Interviewer: The starting design is an antibody Fv against a Chloroflexota nickel-type superoxide dismutase maturation protease.

Target: MEGELPRSGWREMALWLIRRRRLFRVTGDSMTPTLMSGAVVMLDPRAYRSRRPQEDEIVVTRHPRNTGLQIVKRVAAVIESRTESSAPSIGLILASDNAAAGADSRTFGPVGLDLVLGKVVSCLRQ

Starting design: VH: QVQLVQSGAEVKKPGASVKVSCKAFGYIFIHPDIHWVRQAPGQGLEWVGWITPYNGVTNYAQKFQGRVTMTRDTSISTAYMELSRLRSDDTAVYYCARLAGRKRLGFIWGQGTMVTVSS VL: DIQMTQSPSSVSASVGDRVTIACRASESVNYFFNWYQQRPGKAPQLLIYAAIHLQSGVPSRFSGSGSGTDFTLTINSLQPEDFATYYCQQTFSDSPTFGGGTKLEIK

In silico complex, binder last:
């Protein structure tokens, strides 16, 4: 079934205990109905050490225009930027699941991988 | 596979109302917004509005404000568009659509519903 | 509303030709921009999303380019099944809008 985020099971709880997962509490309505405000999710902070984010994955990033804020968004597209003088860079087009709420790449454009804090892998509590 | 299936063609007289249905298959209905787009014969695509199935919040194009009502029934994964006080220039194919690519930027479309308004 | 201006309104071309269709947004839409193909009597079908990405199942002869305000759809080595109408669309705003369409006809 498209669009599902699995519930956290026993294995995710164990990974959290050994610090392979972080808890993240969702605020705001930008990811409704996928994630309700107040939902708690499991974040894998190491998900993108050896591979790039893929479309449809949910990520937590720093806000590119206010890096003290952390936001949760869906990867709508992955773009590659190249210049003759630098290695290709990866930008994420981030989108709210709730188009009527919250800022996303419509407002702040592509988000670099350096701002990605991790992948949302499961939902512990809605 | 994701699929949107619409109700059959309708013939209406000016001043009447029409209600078109759009039943969703193959995904969690409450997640993406459902959009309605119409296309008059030989013409381009015109956005009518959207509804968020989760909470029923709607957004209508200004041209249709006051004449269009969008609803849904989440128990049967179905969205509806009702257009009232029909005029002959409302003759068009009406499409429902949702975001493609599982919350990505583009639309996946229903097959369309022809609505003909004639006296 | 963001206005989408599509050109040309129609094009005549032969099988094997390279065809380019342009679309301009009245203000920046970043990458929230799509291309659709519509065959006569059928619903539109998504070709390109996020300005540059091919939708699953779309042949590689199609490509999209651009960002911001100026966008291009290119069809390399035109095939008989490509004769259709093409629409651009922005999904940047809460009120998506479409270009006027480009009808691609056999020369």
């Amino acid at each position: 079934m498209e669009g599902e985020l699995p519930r956290s099971g026993w294995r995710e709880m164990a990974l959290w205990l050994i610090r392979r997962r972080r808890l993240f509490r969702v605020t705001g309505d930008s990811m409704t109905p996928t994630l309700m405000s107040g939902a708690v999710v499991m974040l894998d902070p190491r998900a993108y050490r050896s591979r790039r984010p893929q479309e449809d994955e949910i990520v937590v990033t720093r806000h590119p225009r206010n890096t003290g804020l952390q936001i949760v968004k869906r990867v709508a597209a992955v773009i590659e930027s190249r210049t003759e003088s630098s290695a290709p860079s990866i930008g994420l087009i981030l989108a709210s699941d709730n188009a009527a709420a919250g800022a996303d790449s419509r407002t702040f454009g592509p988000v670099g991988l350096d701002l990605v804090l991790g992948k949302v892998v499961s939902c512990l509590r809605q | 596979q994701v699929q949107l299936v619409q109700s059959g063609a309708e013939v209406k007289k000016p001043g009447a109302s029409v209600k078109v249905s759009c039943k969703a298959f193959g995904y969690i209905f409450i997640h993406p917004d459902i959009h309605w787009v119409r296309q008059a014969p030989g013409q381009g695509l015109e956005w009518v509005g959207w509804i968020t199935p989760y909470n029923g919040v709607t957004n209508y194009a200004q041209k249709f404000q006051g004449r269009v009502t969008m609803t849904r029934d989440t128990s049967i994964s179905t969205a509806y568009m009702e257009l009232s006080r029909l005029r002959s220039d409302d003759t068009a194919v009406y499409y429902c659509a949702r975001l493609a690519g599982r919350k990505r930027l583009g639309f996946i479309w229903g097959q369309g519903t022809m609505v003909t308004v004639s006296s | 509303d963001i206005q989408m201006t599509q050109s040309p309104s129609s094009v005549s071309a032969s099988v094997g030709d390279r065809v380019t269709i342009a679309c301009r947004a009245s203000e920046s839409v970043n990458y929230f921009f799509n291309w659709y193909q519509q065959r006569p009597g059928k619903a539109p079908q998504l070709l390109i999303y996020a300005a540059i990405h091919l939708q699953s199942g779309v042949p590689s002869r199609f490509s999209g380019s651009g960002s911001g305000t100026d966008f291009t759809l290119t069809i390399n080595s035109l095939q008989p099944e490509d004769f259709a109408t093409y629409y651009c669309q922005q999904t940047f705003s809460d009120s998506p809008t479409f270009g006027g369409g480009t009808k691609l006809e056999i020369k």

How does it sit?

Designer: Nothing here is measured in a lab: structures and outcomes alike are computed predictions. With each chain numbered sequentially, heavy CDR-H3 meets target Glu2, Asp56, Ala76 and Asp97. Light Tyr31 and Phe32 cover a largely hydrophobic patch around target Ile93, and light Phe92 rests against target Arg106.

Interviewer: What does heavy K103G, in CDR-H3, do?

Designer: Predicted binding is stronger, so it is kept. The lysine lies against target Asp97, whereas glycine only grazes target Ala76 and Ala95. Heavy Arg102 gains a hydrogen bond to target Thr34, suggesting that a more flexible loop places this neighbor better.

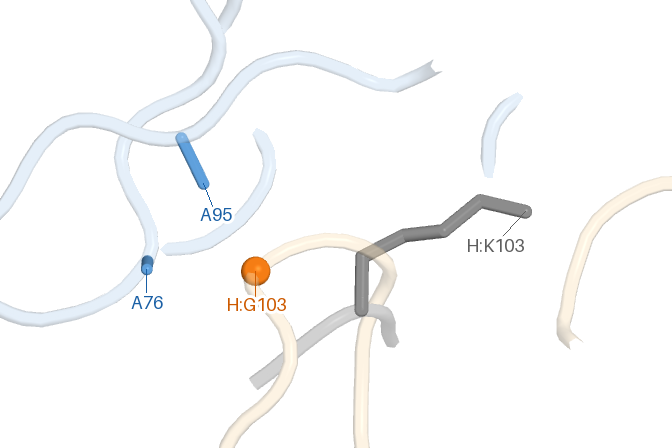
Heavy K103G near target Ala76 and Ala95, with the old side chain gray, the new residue orange and the target blue. Only one of the repeated predictions is pictured each time, with dashes for its possible hydrogen bonds; some don't hold up in repeat predictions, and the text doesn't count them.

Interviewer: And light F32Y, in CDR-L1?

Designer: Predicted affinity is far lower than for the best design so far, so phenylalanine stays. It nestles against target Ile93, Ser105 and Arg106. An added hydroxyl may be costly to bury there, but the variant has no reliable pose to show that.

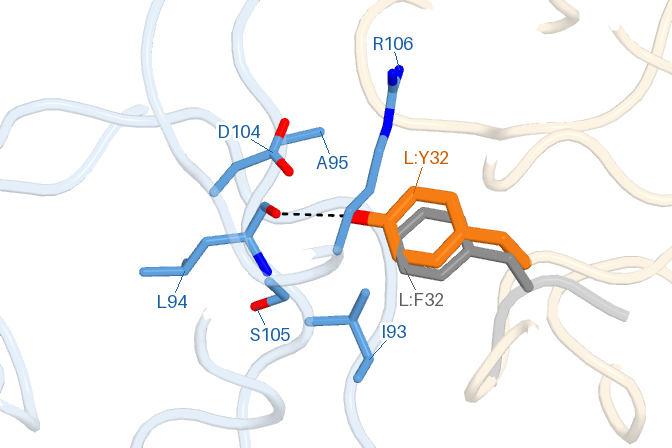
Light F32Y near target Ile93, Ser105 and Arg106.

Interviewer: What about heavy I28T and T52N with light T91E?

Designer: The predicted effect is positive, and all three carry forward. In CDR-L3, light Glu91 gains a hydrogen bond from its backbone to target Arg106, whose charge may also suit an acidic neighbor. Heavy position 28 only skims the target's N-terminus before and after, and heavy position 52 has no lasting contact either way. No single mutation can take the credit.

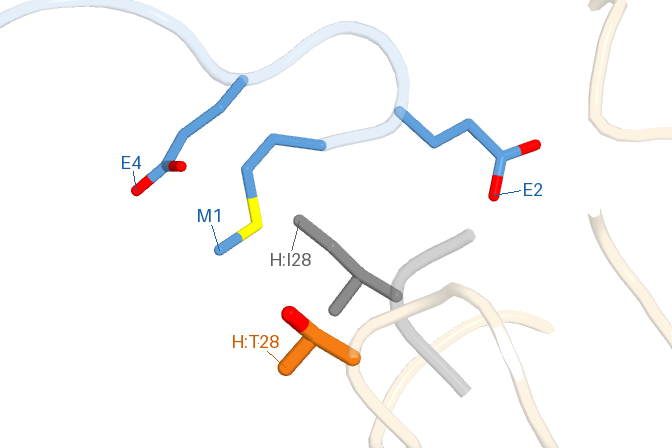
Heavy I28T near target Met1, Glu2 and Glu4.

Interviewer: How do light V29I and F92Y fare?

Designer: Predicted binding is essentially unchanged, and neither is kept. Light position 29 makes no stable contact with either side chain. Light Tyr92 preserves phenylalanine's packing and backbone hydrogen bond with target Arg106 and adds a bond to that residue's backbone, without evident benefit.

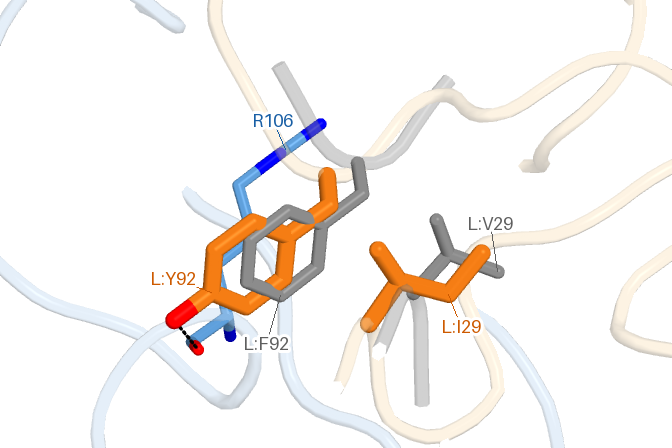
Light F92Y and V29I, with target Arg106.

Interviewer: What happens with heavy R104D and light E91Y?

Designer: The predicted effect is strongly negative, so both are dropped. Beforehand, heavy Arg104 brushes target Ala76 and light Glu91 bonds through its backbone to target Arg106. Afterwards, the antibody cannot be placed with confidence. Aspartate might be repelled by this acid-rich surface, or tyrosine might crowd the site.

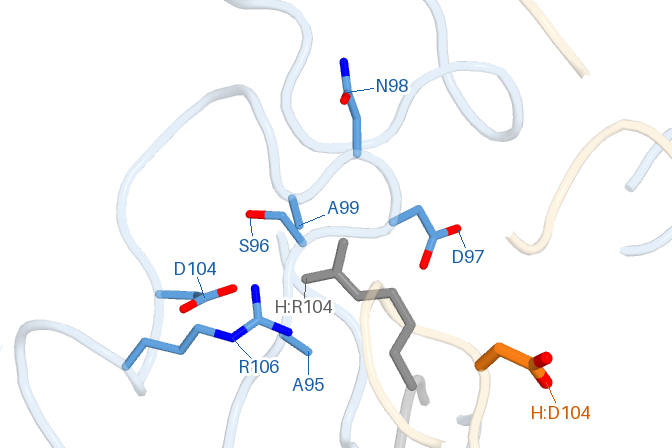
Heavy R104D near target Asp97, Asp104 and Arg106.

Interviewer: And heavy H31L with light F32W?

Designer: Predicted binding is weaker, and the pair is set aside. In CDR-H1, leucine keeps histidine's contact with target Pro33 but loses its packing and hydrogen bond with target Asp97. Tryptophan trades target Ser105 for Ala95, while light Asn30 loses its bond to the target Ser105 backbone and light Ile52 leaves target Ile79. The larger ring may displace its neighbors.

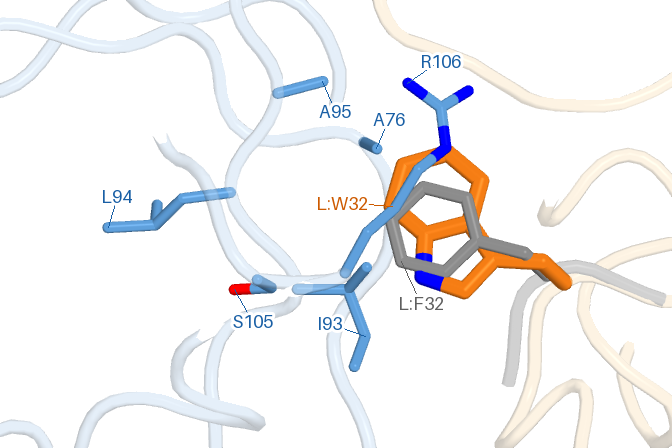
Light F32W near target Ile93, Ala95 and Arg106.

Interviewer: What does the round with heavy L105S show?

Designer: Predicted affinity is lower, so leucine remains. This CDR-H3 residue sits against target Ala76, while serine holds no lasting contact. A small polar side chain probably leaves that nonpolar spot uncovered.

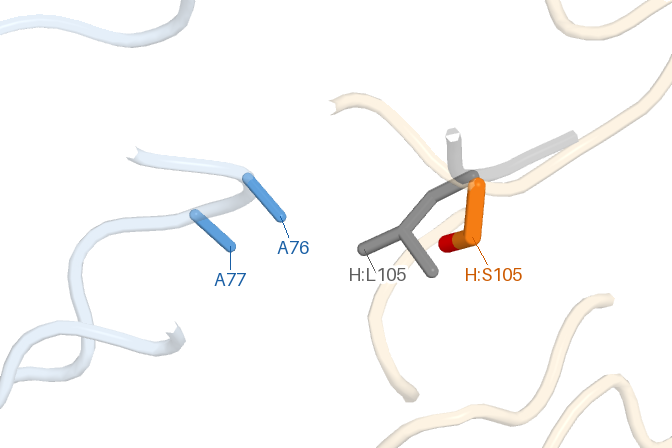
Heavy L105S near target Ala76 and Ala77.

Interviewer: What about heavy H31A?

Designer: Predicted affinity is higher, making this the best design so far. Alanine keeps target Pro33 and gives up target Asp97. Meanwhile heavy Trp50 gains packing with target Ala100, heavy Tyr54 with target Met36, and the heavy Arg102 backbone bonds to target Arg74. A small side chain may let the heavy loops settle closer. Losing Asp97 is therefore unlikely by itself to explain the H31L round.

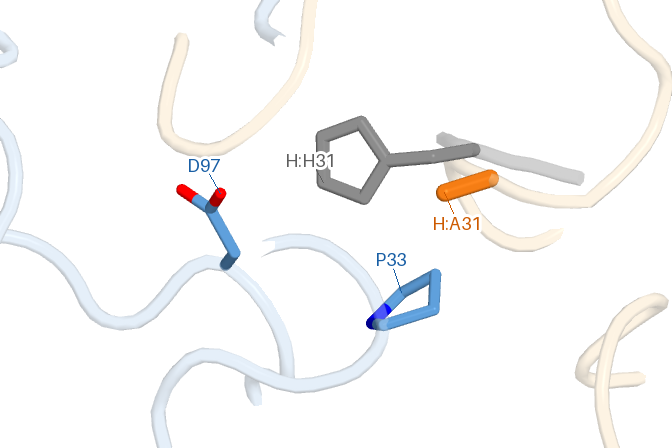
Heavy H31A near target Pro33 and Asp97.

Interviewer: And heavy A100K with light D94G?

Designer: The pair has a positive predicted effect and is kept. Heavy position 100 only grazes target Glu2 either way, and light Gly94 loses aspartate's faint touch on target Ala99 and Ala100. Elsewhere, heavy Arg104 and Leu105 gain packing on target Asp56 and Ala76 respectively, while heavy Arg102 loses a bond to the target Glu2 backbone. The mutated residues' own contacts explain little, though a more positive charge may suit this site.

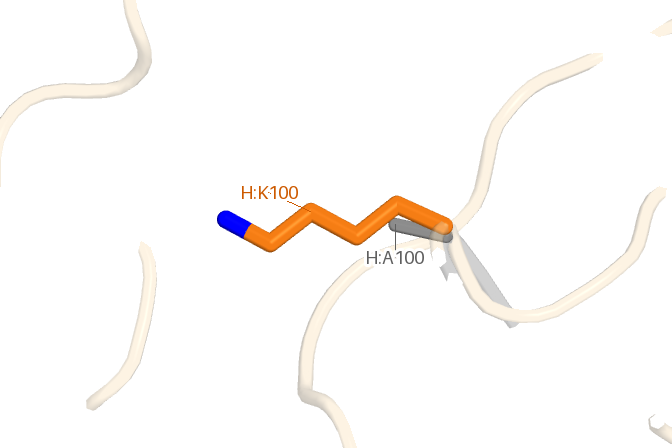
Heavy A100K, with no target residue close enough to draw.

Interviewer: How does heavy R104K compare?

Designer: The predicted effect is about neutral, and arginine stays. Both side chains lie against target Asp56, but lysine lacks arginine's salt bridge to target Glu55. That bridge appears dispensable, at least while the positive charge remains.

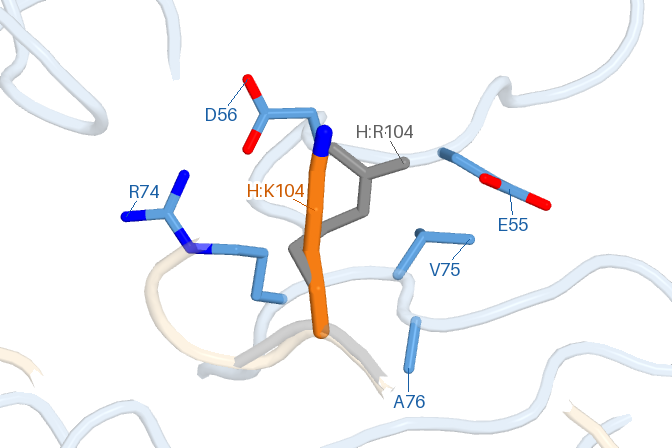
Heavy R104K near target Glu55 and Asp56.

Interviewer: And heavy L105Y?

Designer: Predicted binding is much weaker, so it is discarded. Tyrosine keeps target Ala76 and also reaches target Ile93, but heavy Arg104 comes off target Asp56. Heavy Arg102 loses its backbone bond to target Arg74, and their positive charges end up close together. The ring seems to push CDR-H3 out of position.

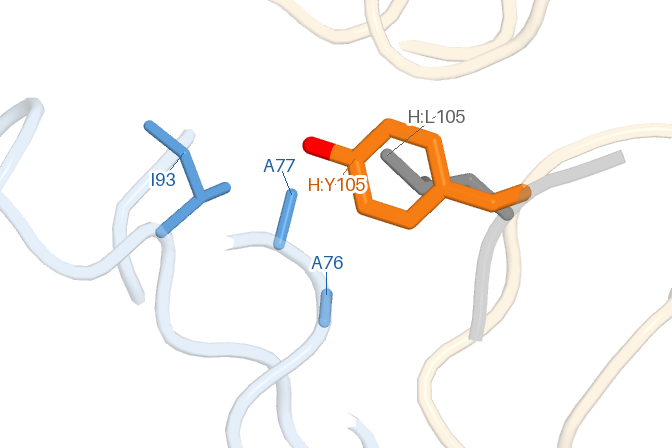
Heavy L105Y near target Ala76, Ala77 and Ile93.

Interviewer: What comes of light Y31V with light E91H?

Designer: Together they give far lower predicted affinity, and neither stays. Tyrosine spans target Ile79, Ile93 and Pro110, whereas valine reaches only Ile93. Light His91 retains the backbone bond to target Arg106. The heavy chain's contacts shift too: Lys100 gains a salt bridge to target Glu55, but heavy Arg102 loses its links to target Glu4 and Arg74. Reduced hydrophobic cover is a plausible cause, though it is not isolated.

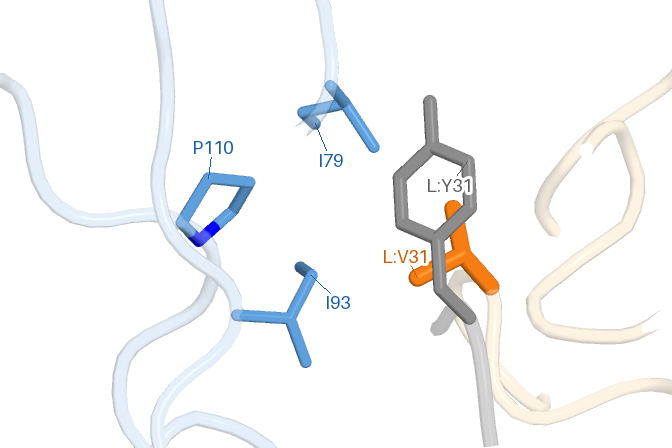
Light Y31V near target Ile79, Ile93 and Pro110.

Interviewer: What about light N30H, F32V and Y49K?

Designer: The predicted effect is sharply negative, and all are dropped. Histidine loses asparagine's hydrogen bonds to the backbone of target Ser105 and Arg106, and valine keeps just a trace of phenylalanine's packing, at target Ile93. In the light framework, Lys49 replaces tyrosine's hydrogen bond and packing on target Glu55 with a salt bridge, while heavy Arg104 loses its own bridge there. The new charge pair apparently cannot offset the losses.

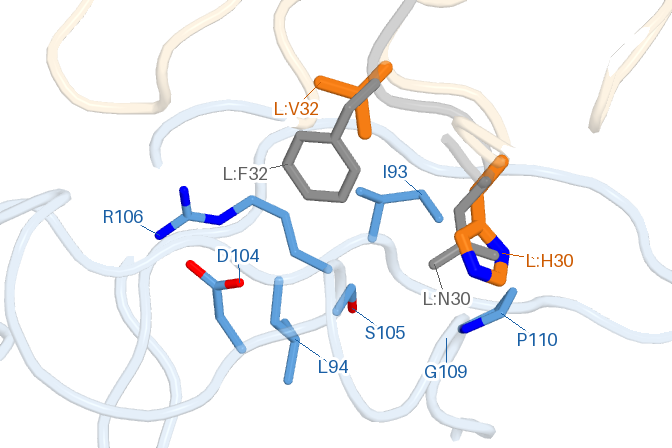
Light F32V and N30H near target Ile93, Ser105, Arg106 and Pro110.

Interviewer: How does heavy R102T fare?

Designer: It makes predicted binding weaker, so arginine is retained. Threonine preserves the backbone bond to target Arg74 and the packing on target Asp97, but loses the salt bridge to target Glu4 and the hydrogen bond to target Thr34. Those probably depend on arginine's reach and charge.

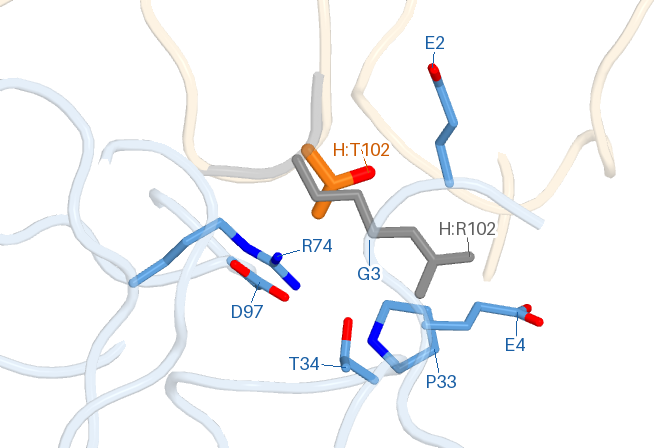
Heavy R102T near target Glu4, Thr34, Arg74 and Asp97.

Interviewer: And heavy G101N and L105F with light Y31K?

Designer: Predicted affinity is much lower, so none is adopted. Heavy Asn101 bonds to target Asp56, where glycine merely brushes target Glu2. Heavy Phe105, like tyrosine, reaches beyond target Ala76 to Ile93, and heavy Arg102 again loses its bond to target Arg74, along with its bridge to target Glu4. Light Lys31 gives up tyrosine's patch, scarcely reaching target Ile79. Crowding and lost packing may both contribute.

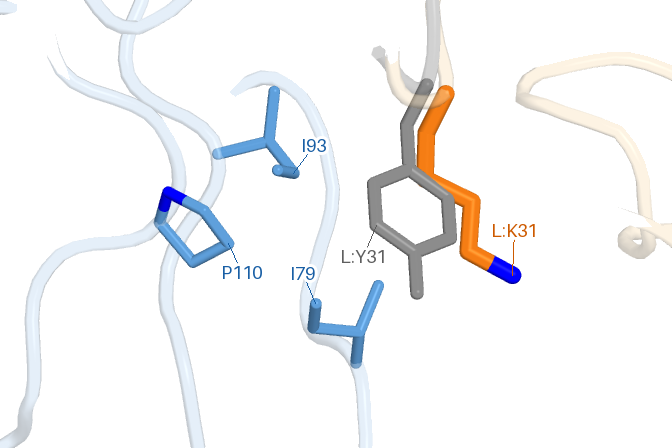
Light Y31K near target Ile79, Ile93 and Pro110.

Interviewer: Which design is best overall?

Designer: The one carrying heavy I28T, H31A, T52N, A100K and K103G with light T91E and D94G. Its predicted binding is far stronger than the starting design's, and its interface is modelled with confidence.

Final design: VH: QVQLVQSGAEVKKPGASVKVSCKAFGYTFIAPDIHWVRQAPGQGLEWVGWINPYNGVTNYAQKFQGRVTMTRDTSISTAYMELSRLRSDDTAVYYCARLKGRGRLGFIWGQGTMVTVSS VL: DIQMTQSPSSVSASVGDRVTIACRASESVNYFFNWYQQRPGKAPQLLIYAAIHLQSGVPSRFSGSGSGTDFTLTINSLQPEDFATYYCQQEFSGSPTFGGGTKLEIK

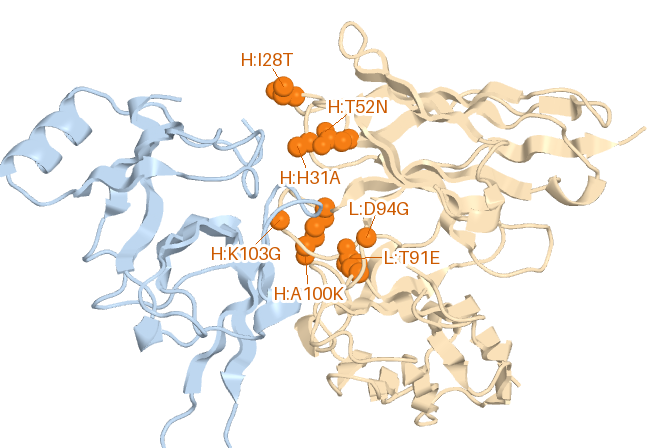
The final complex, with the target pale blue, the antibody pale orange and side chains that differ from the start as orange spheres.

Interviewer: What does this target want from a binder?

Designer: The predictions favor positive CDR-H3 side chains facing its acids: heavy Arg98 at target Glu2, heavy Arg102 at target Glu4, and arginine or lysine at heavy 104 beside target Asp56. They favor small residues at heavy 31 and 103, and leucine at heavy 105 over target Ala76.

On the light chain, they favor Tyr31 and Phe32 around target Ile93, Asn30 bonding to the backbone of target Ser105 and Arg106, Tyr49 at target Glu55, and Glu91 and an aromatic residue at 92 beside target Arg106. Several of these preferences rest on combined mutations.

They disfavor serine or an aromatic ring at heavy 105, threonine at heavy 102, replacing light Tyr31 or Phe32, and possibly an acid at heavy 104. A new contact is not expected to help if it unseats those around it.